Student: The target is the autophagy-related protein from Tupanvirus, whose sequence here may be one domain of it.
Target sequence: MNKNKLTLGEKCIQIYPNKIPIIVNLKNINVTNFNNKFLVENDIEMSYVLVIIRRKIRIAHNESLCMFIGNNLVDSPDLVSTFYSKYKNQNDGCLHITVCKQNIFGK
Starting binder sequence: SPGVAPDEDRYLRSLVERLLKELSKAQILGILQAILDSRTDAQREAIVAEGSKGLSEQARRAVKGAAQMKRQFGEAAAPLIRRMIEIVRAAP

Modelled complex:
């Protein structure tokens, strides 16, 4: 019926075919005016996404962050594009990442 | 280096380690200094193209990763790139 309607993520990729649309959800991190929508190069590593997010939220350098997709901890050096292919949200066409402070005791 | 968090430092070390497998310290320092000094995307693209010649995919991505930090953050990338330079200089 409405198969010719593109999701937000698909529209972004039509305009910027070498970018990956990411939505970041901050858990227990209080930042005012955080823009949670990102387009990143398709050939960057997931660990670089954390560098981007840390710099945007200006968290203290002694506080560690971790990333989740759903309930799965992201601890792989794989590309953002690999994670996008596996885990993109079917409803909006974007990769949803949750960022939270890592536990003080390594968790 | 001030302004580099531990998880950022781990990422930077991983880039340097990939580069050291395939390039001399002098080659890496030259690439990193050129990125640090760059002012335009065209300059950075040229640095990546020249610096990545003959490298494996992993090393090529490491050169690009350094350039992407400068493109993304401009002058705020300087602590990150200077930290990479420090890591290179400290390597055996």
């Amino acid at each position: 019926m409405n198969k010719n309607k593109l999701t937000l993520g698909e529209k972004c990729i039509q305009i910027y075919p070498n970018k990956i649309p990411i939505i970041v959800n901050l858990k227990n991190i209080n930042v005012t005016n955080f823009n949670n929508k990102f387009l990143v190069e398709n050939d960057i590593e997931m660990s670089y996404v954390l560098v981007i997010i840390r710099r945007k939220i200006r968290i203290a350098h002694n506080e560690s962050l971790c990333m989740f997709i759903g309930n799965n901890l992201v601890d792989s050096p794989d590309l953002v594009s690999t994670f996008y292919s596996k885990y993109k949200n079917q409803n909006d066409g974007c990769l949803h990442i949750t960022v939270c402070k890592q536990n003080i005791f390594g968790k | 280096s001030p302004g580099v968090a531990p998880d950022e430092d781990r990422y930077l070390r991983s880039l340097v380690e990939r580069l050291l497998k395939e390039l001399s310290k002098a080659q890496i320092l030259g690439i990193l200094q050129a990125i640090l000094d760059s002012r335009t995307d065209a300059q950075r693209e040229a640095i990546v193209a020249e610096g990545s010649k003959g490298l494996s995919e992993q090393a090529r991505r490491a050169v690009k990763g350094a350039a992407q930090m400068k493109r993304q953050f401009g002058e705020a990338a300087a602590p990150l790139i200077r930290r990479m330079i420090e890591i290179v200089r400290a390597a055996p």
Every structure and every change in binding discussed here is computed by a model; none of it has been measured. The first step puts asparagine in place of Asp7, at the start of the binder's first helix. What does that do?

Tutor: The predicted effect is negative, so the starting design remains the baseline. Asp7 packs against the target's Leu50 and forms a salt bridge with the target's Arg54. Asparagine is nearly the same size but carries no charge, and the model finds no settled position for it. Losing the charge opposite Arg54 is the likely reason.

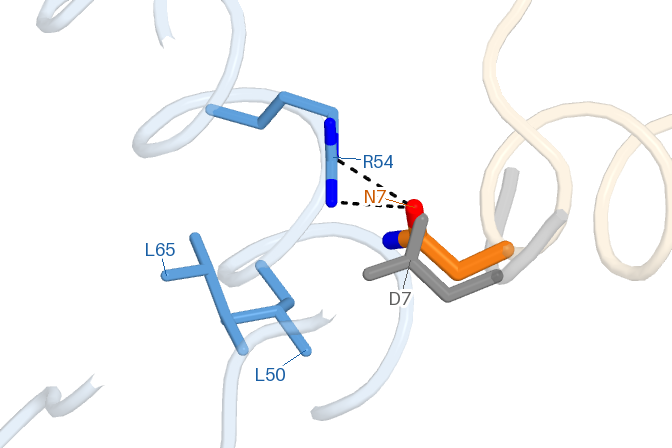
Asparagine in place of the binder's Asp7, with the old side chain in gray, the new one in orange and the target's Leu50, Arg54 and Leu65 in blue. These views use one predicted model apiece and draw its polar contacts as dashes; only those that persist from model to model count as bonds in the text.

Student: The next step moves to the last helix, with lysine in place of Leu80. How does it fare?

Tutor: This mutation also has a negative predicted effect, and the baseline is unchanged. Leu80 packs on the target's Arg55, while the lysine has no reliable placement. Lysine and Arg55 are both positively charged, so repulsion probably plays a part.

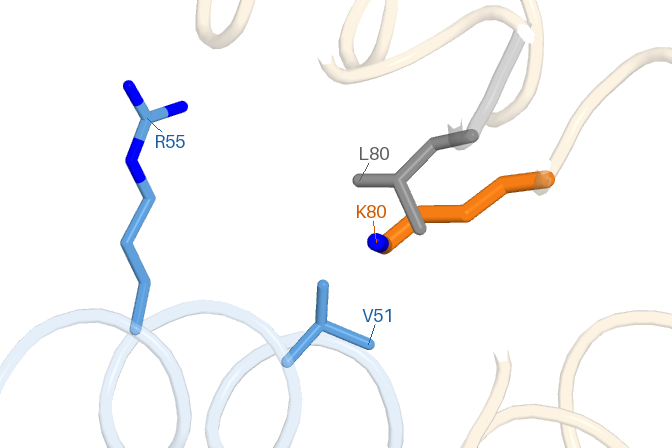
Lysine in place of the binder's Leu80, with the target's Val51 and Arg55 drawn.

Student: Now arginine in place of Ala34, in the second helix. Does a long, charged side chain matter there?

Tutor: Hardly: the predicted effect is neutral, and the mutation is not carried forward. Ala34 has no steady contact with the target, and neither does the arginine. This position seems to lie outside the working interface, so a change there has little to act on.

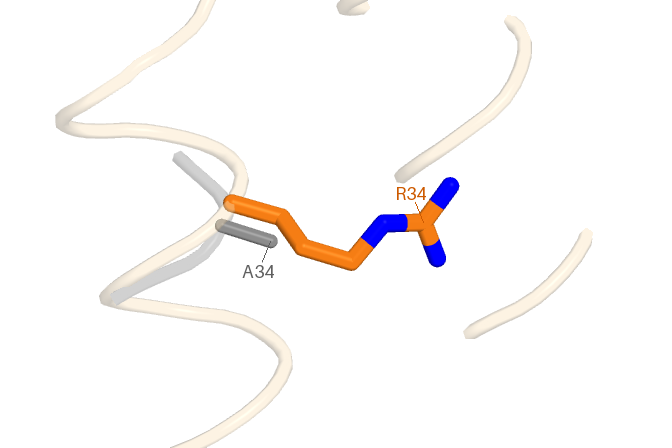
Arginine in place of the binder's Ala34, with no target residue close enough to be drawn.

Student: What about glutamate in place of Ala5, in the loop just before the first helix?

Tutor: Negative, by the model's prediction, so Ala5 stays. That alanine packs on the target's Arg54 and His61. A negative charge near Arg54 might sound attractive, yet the model cannot place the glutamate with any certainty. The spot may simply suit a small side chain better than a long one.

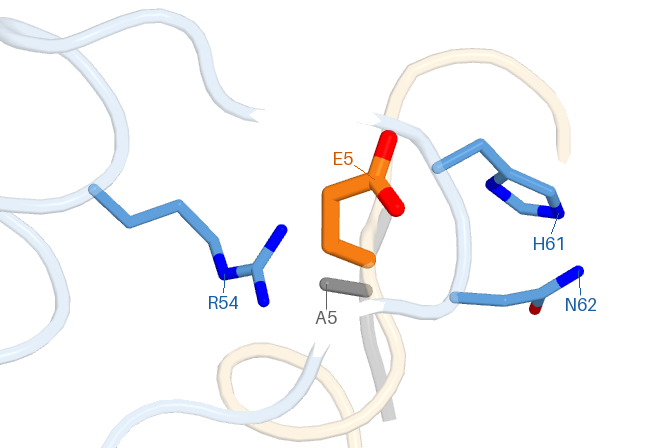
Glutamate in place of the binder's Ala5, with the target's Arg54, His61 and Asn62 drawn.

Student: The next step is in the fourth helix: tryptophan in place of Met69.

Tutor: The predicted effect is neutral, and the baseline keeps its methionine. Met69 packs on the target's Tyr48; tryptophan does too, and its larger surface also reaches the target's Val51. Elsewhere, the binder's Tyr11 gains a hydrogen bond to the target's Glu45 but loses its packing on Tyr48. Those gains and losses may roughly cancel.

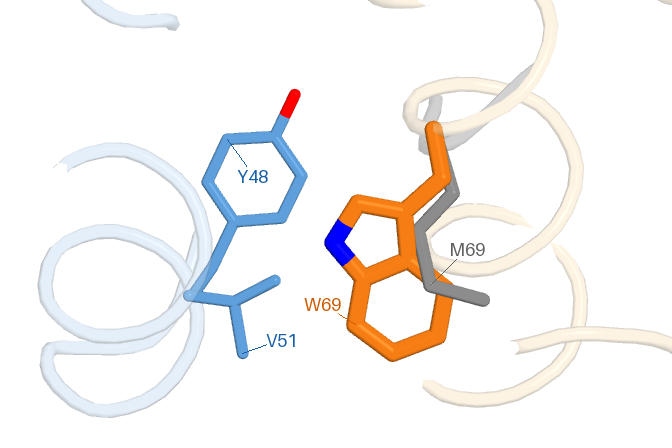
Tryptophan in place of the binder's Met69, with the target's Tyr48 and Val51 drawn.

Student: Staying in that helix, what happens with tyrosine in place of Arg61?

Tutor: The predicted effect is negative, and the baseline stands. Arg61 lies along the target's Leu79, a contact that the carbon-rich part of an arginine side chain can make. Tyrosine could in principle pack on a leucine as well, but the model gives it no dependable position. The contacts don't say why.

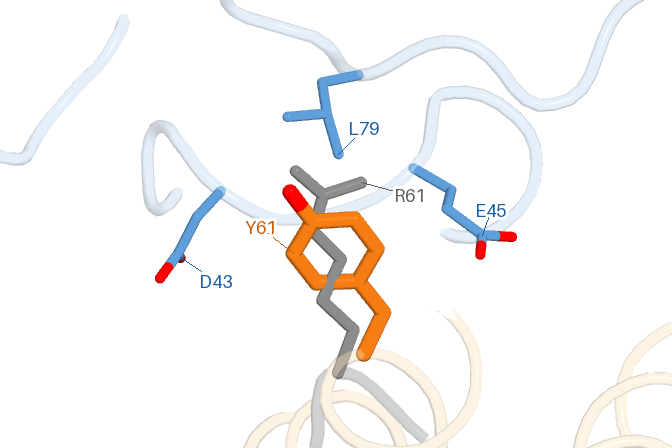
Tyrosine in place of the binder's Arg61, with the target's Asp43, Glu45 and Leu79 drawn.

Student: Back to the first helix, this time with leucine in place of Asp7. Could a greasy side chain do better next to Leu50?

Tutor: No, the predicted effect is strongly negative, and Asp7 is kept. Leucine cannot form the salt bridge with the target's Arg54, and no clear placement against Leu50 emerges to make up for it. Asparagine fails here too, though less severely. Together the two results suggest that the negative charge matters, and that a nonpolar replacement is especially costly.

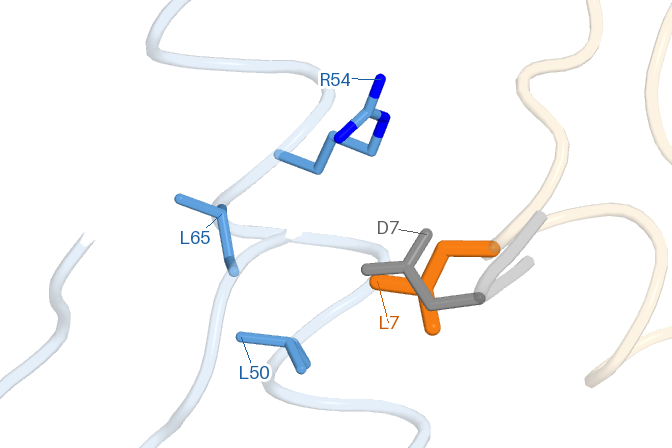
Leucine in place of the binder's Asp7, with the target's Leu50, Arg54 and Leu65 drawn.

Student: The following step returns to the last helix, with isoleucine in place of Leu80.

Tutor: The predicted effect is positive, and this version becomes the baseline. The direct contact barely changes, since both side chains pack on the target's Arg55. The differences appear elsewhere: Asp7 gains a hydrogen bond to the backbone of the target's Leu65, Tyr11 gains one to Glu45, and the side chain of Gln68 gains one to Glu41. These may account for the improvement, but nothing in the contacts shows how position 80 would cause them.

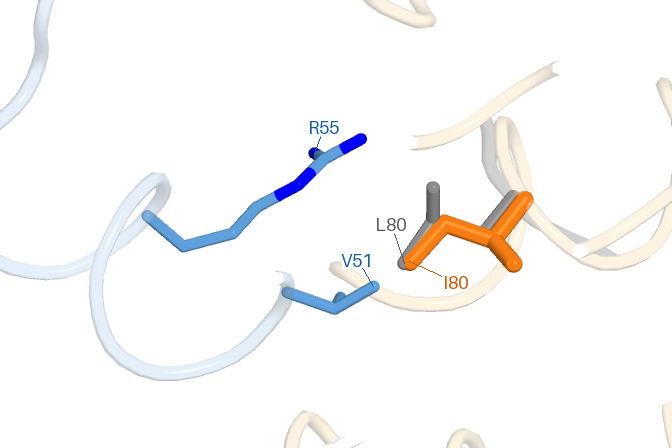
Isoleucine in place of the binder's Leu80, with the target's Val51 and Arg55 drawn.

Student: With Ile80 in the baseline, the next step puts arginine in place of Gln68, in the fourth helix.

Tutor: Here the predicted effect is strongly positive, and the arginine is carried forward. Gln68 packs on the target's Tyr48, bonds to it through its backbone, and reaches Glu41 with its side chain. Arg68 still packs on Tyr48, adds packing on Glu41 and Ile44, and forms salt bridges with both Glu41 and Asp43. A positive charge facing two acidic residues is the likely source of the gain. Nearby, the binder's Gln72 also gains a hydrogen bond to Tyr48, while Tyr11 loses its bond to Glu45.

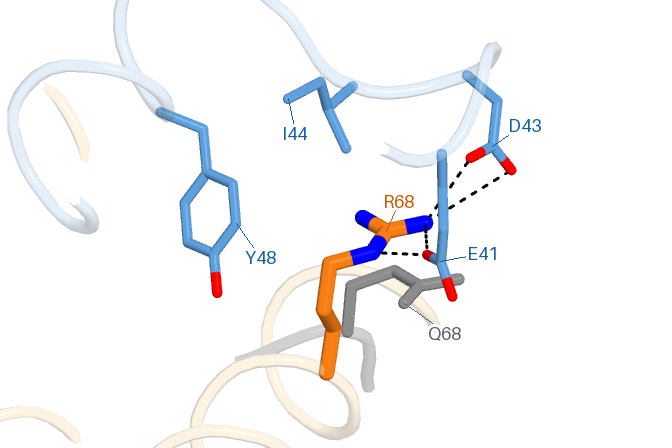
Arginine in place of the binder's Gln68, with the target's Glu41, Asp43, Ile44 and Tyr48 drawn.

Student: Now histidine in place of Tyr11, in the middle of the first helix. That ring is smaller and more polar.

Tutor: The predicted effect is positive, and His11 joins the baseline. Tyr11 packs on the target's Ser47, Tyr48 and Val51. Histidine keeps all three contacts and adds a hydrogen bond to Ser47. It seems to offer a flat ring for packing and a polar group for the serine at the same time.

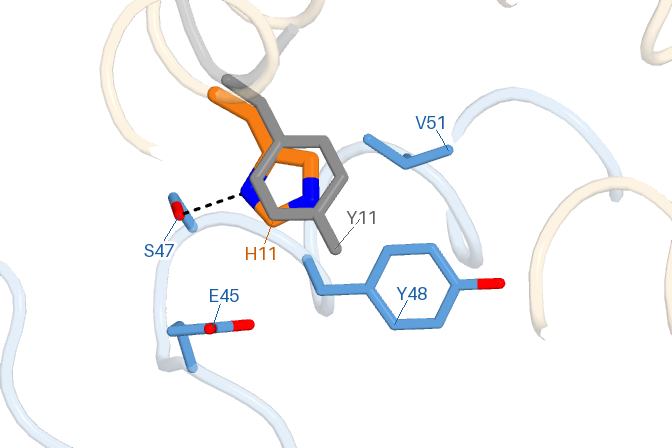
Histidine in place of the binder's Tyr11, with the target's Glu45, Ser47, Tyr48 and Val51 drawn.

Student: Position 69 comes up again, with phenylalanine in place of Met69.

Tutor: A strongly negative predicted effect this time, so methionine remains. On its own, the new side chain looks fine: it packs on the target's Tyr48, as Met69 does, and on Val51 as well. The losses are in its neighbors. Arg68 no longer packs on Glu41, and Gln72 loses both its hydrogen bond to Tyr48 and its packing there. An aromatic ring at position 69 may disturb that arrangement, which was not yet in place when tryptophan was tried.

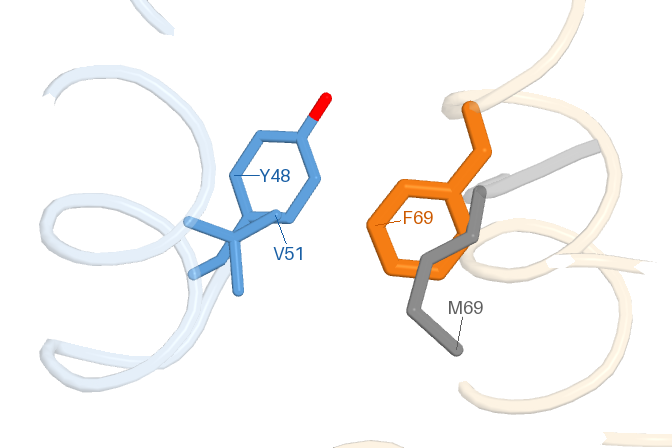
Phenylalanine in place of the binder's Met69, with the target's Tyr48 and Val51 drawn.

Student: The next mutation keeps the positive charge at position 68: lysine in place of Arg68.

Tutor: Even so, the predicted effect is strongly negative, and Arg68 stays in the baseline. Arginine has salt bridges to the target's Glu41 and Asp43 and packs on Glu41, Ile44 and Tyr48. The model finds no firm position for lysine, so none of those contacts can be counted on. Charge alone appears not to be enough; arginine's broader charged group is probably better at serving two acids at once.

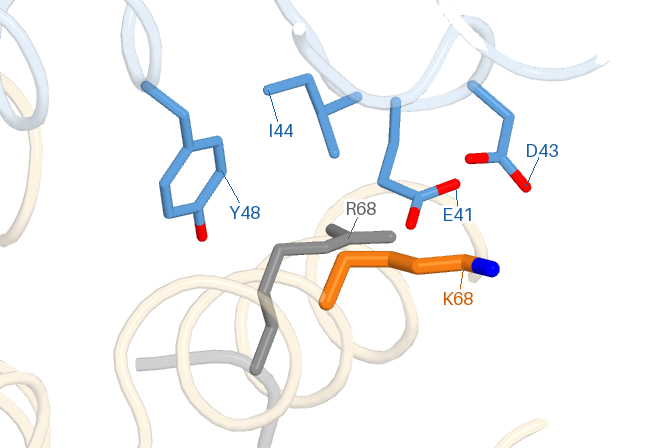
Lysine in place of the binder's Arg68, with the target's Glu41, Asp43, Ile44 and Tyr48 drawn.

Student: What does phenylalanine do in place of Gly3, in the loop near the start of the chain?

Tutor: The predicted effect is strongly negative, and the glycine is retained. Gly3 makes only slight contact with the target's His61, so little direct contact is at stake. The large ring has no well-defined resting place in the model. A bulky, nonpolar group with nowhere to pack is a plausible problem, though the contacts don't explain the size of the drop.

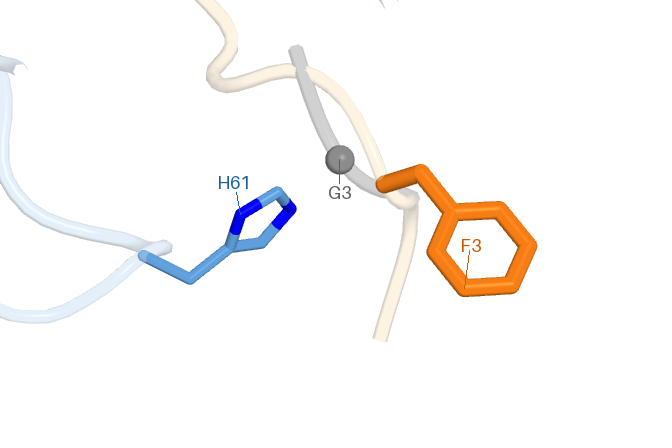
Phenylalanine in place of the binder's Gly3, with the target's His61 drawn.

Student: Then a subtle one in the first helix: isoleucine in place of Leu15.

Tutor: Subtle in chemistry, but its predicted effect is strongly negative, and Leu15 is kept. Leu15 just grazes the target's Glu45, and isoleucine has no steady contact at all. Further away, Arg68 loses its packing on Glu41 and Gln72 its packing on Tyr48, while Gly3 gains a backbone hydrogen bond to Arg55 and Glu8 gains packing on Val51. Such a mixed picture doesn't explain so large a drop.

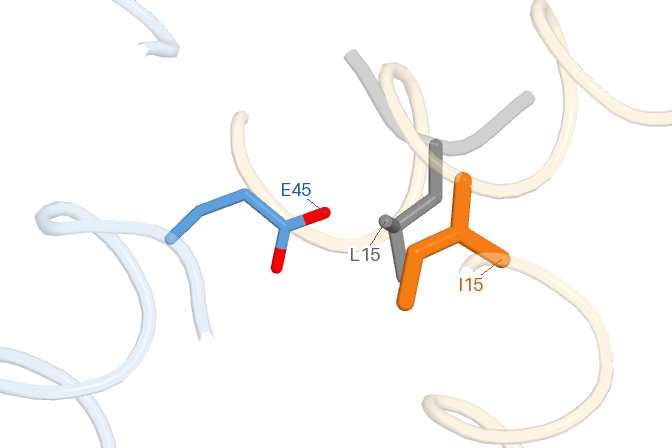
Isoleucine in place of the binder's Leu15, with the target's Glu45 drawn.

Student: The next step reverses an earlier one, with leucine in place of Ile80.

Tutor: The predicted effect is positive, so Leu80 returns to the baseline. Ile80 touches the target's Arg55 only lightly; Leu80 does the same and also brushes Val51. That is a small difference, and it doesn't clearly account for the gain. The opposite swap was also favorable earlier, before Arg68 and His11 were present, so the preference may depend on the surroundings.

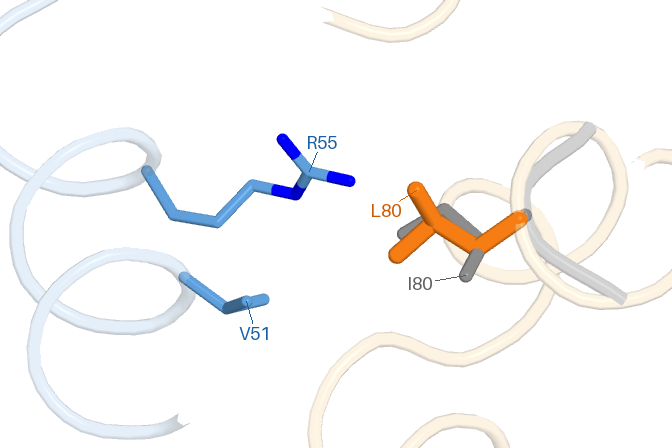
Leucine in place of the binder's Ile80, with the target's Val51 and Arg55 drawn.

Student: And glutamate in place of Arg61, which reverses the charge?

Tutor: The predicted effect is negative, and Arg61 stays. Its packing on the target's Leu79 disappears, and the glutamate lightly touches Asp43 instead. Two negative charges near each other are a likely penalty.

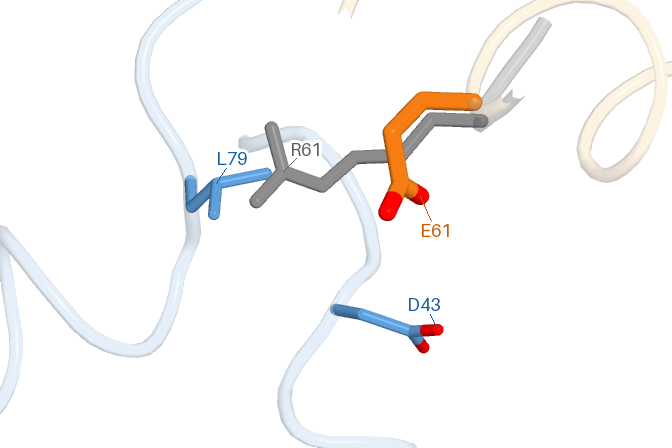
Glutamate in place of the binder's Arg61, with the target's Asp43 and Leu79 drawn.

Student: Next, tyrosine in place of Arg18, toward the far end of the first helix.

Tutor: The predicted effect is neutral, and the baseline keeps Arg18. Arg18 packs on the target's Glu45 and forms a salt bridge with it. Tyrosine gives that up for a light touch on Pro77, while Asp7 gains packing on Leu50. The salt bridge looks less decisive than one might expect, perhaps because of that compensation.

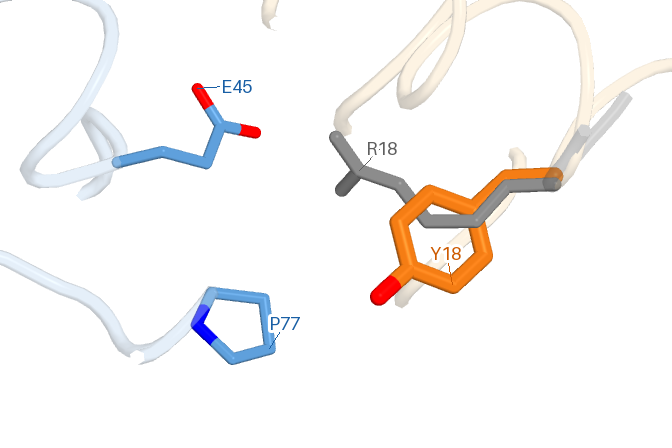
Tyrosine in place of the binder's Arg18, with the target's Glu45 and Pro77 drawn.

Student: Which design is the best at the end, and how does it differ from the start?

Tutor: It is the baseline with Arg68 and His11. Position 80 is back to leucine, so those are the only two differences, and the overall predicted effect against the start is strongly positive.
Final binder sequence: SPGVAPDEDRHLRSLVERLLKELSKAQILGILQAILDSRTDAQREAIVAEGSKGLSEQARRAVKGAARMKRQFGEAAAPLIRRMIEIVRAAP

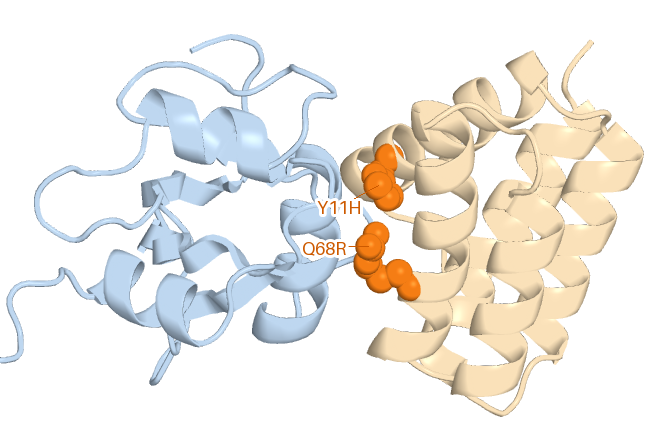
The whole final complex, with the target in pale blue, the binder in pale orange and the side chains that differ from the start as orange spheres.

Student: So what does this target want from a binder?

Tutor: The predictions favor matching its charges and packing around Tyr48. The target's acidic patch, Glu41 and Asp43, calls for positive side chains from the fourth helix. Arginine at position 68 is the clearest case, since glutamine and lysine both do worse there. Lys64 and Arg71 also form salt bridges with this patch, though neither was varied.

On the other side, the target's Arg54 and Arg55 favor negative partners. Asp7 should keep its charge, and Glu8, also untested, pairs with Arg55. Near Arg55, position 80 favors a nonpolar side chain over lysine, with the choice between leucine and isoleucine left open.

Between these charged areas, Ser47, Tyr48 and Val51 suit a ring that can also hydrogen-bond, such as His11. Met69 is best left alone: tryptophan brought no gain in the early design, and phenylalanine was costly in a later one. Arg61, beside Leu79, is favored over both tyrosine and glutamate.

The things to avoid are like charges facing each other, a nonpolar residue in place of Asp7, and bulk at Gly3 or a long acidic side chain at Ala5. Leu15 also merits caution, even though its contacts don't show why. Positions 18 and 34 look more tolerant, each on the evidence of a single mutation.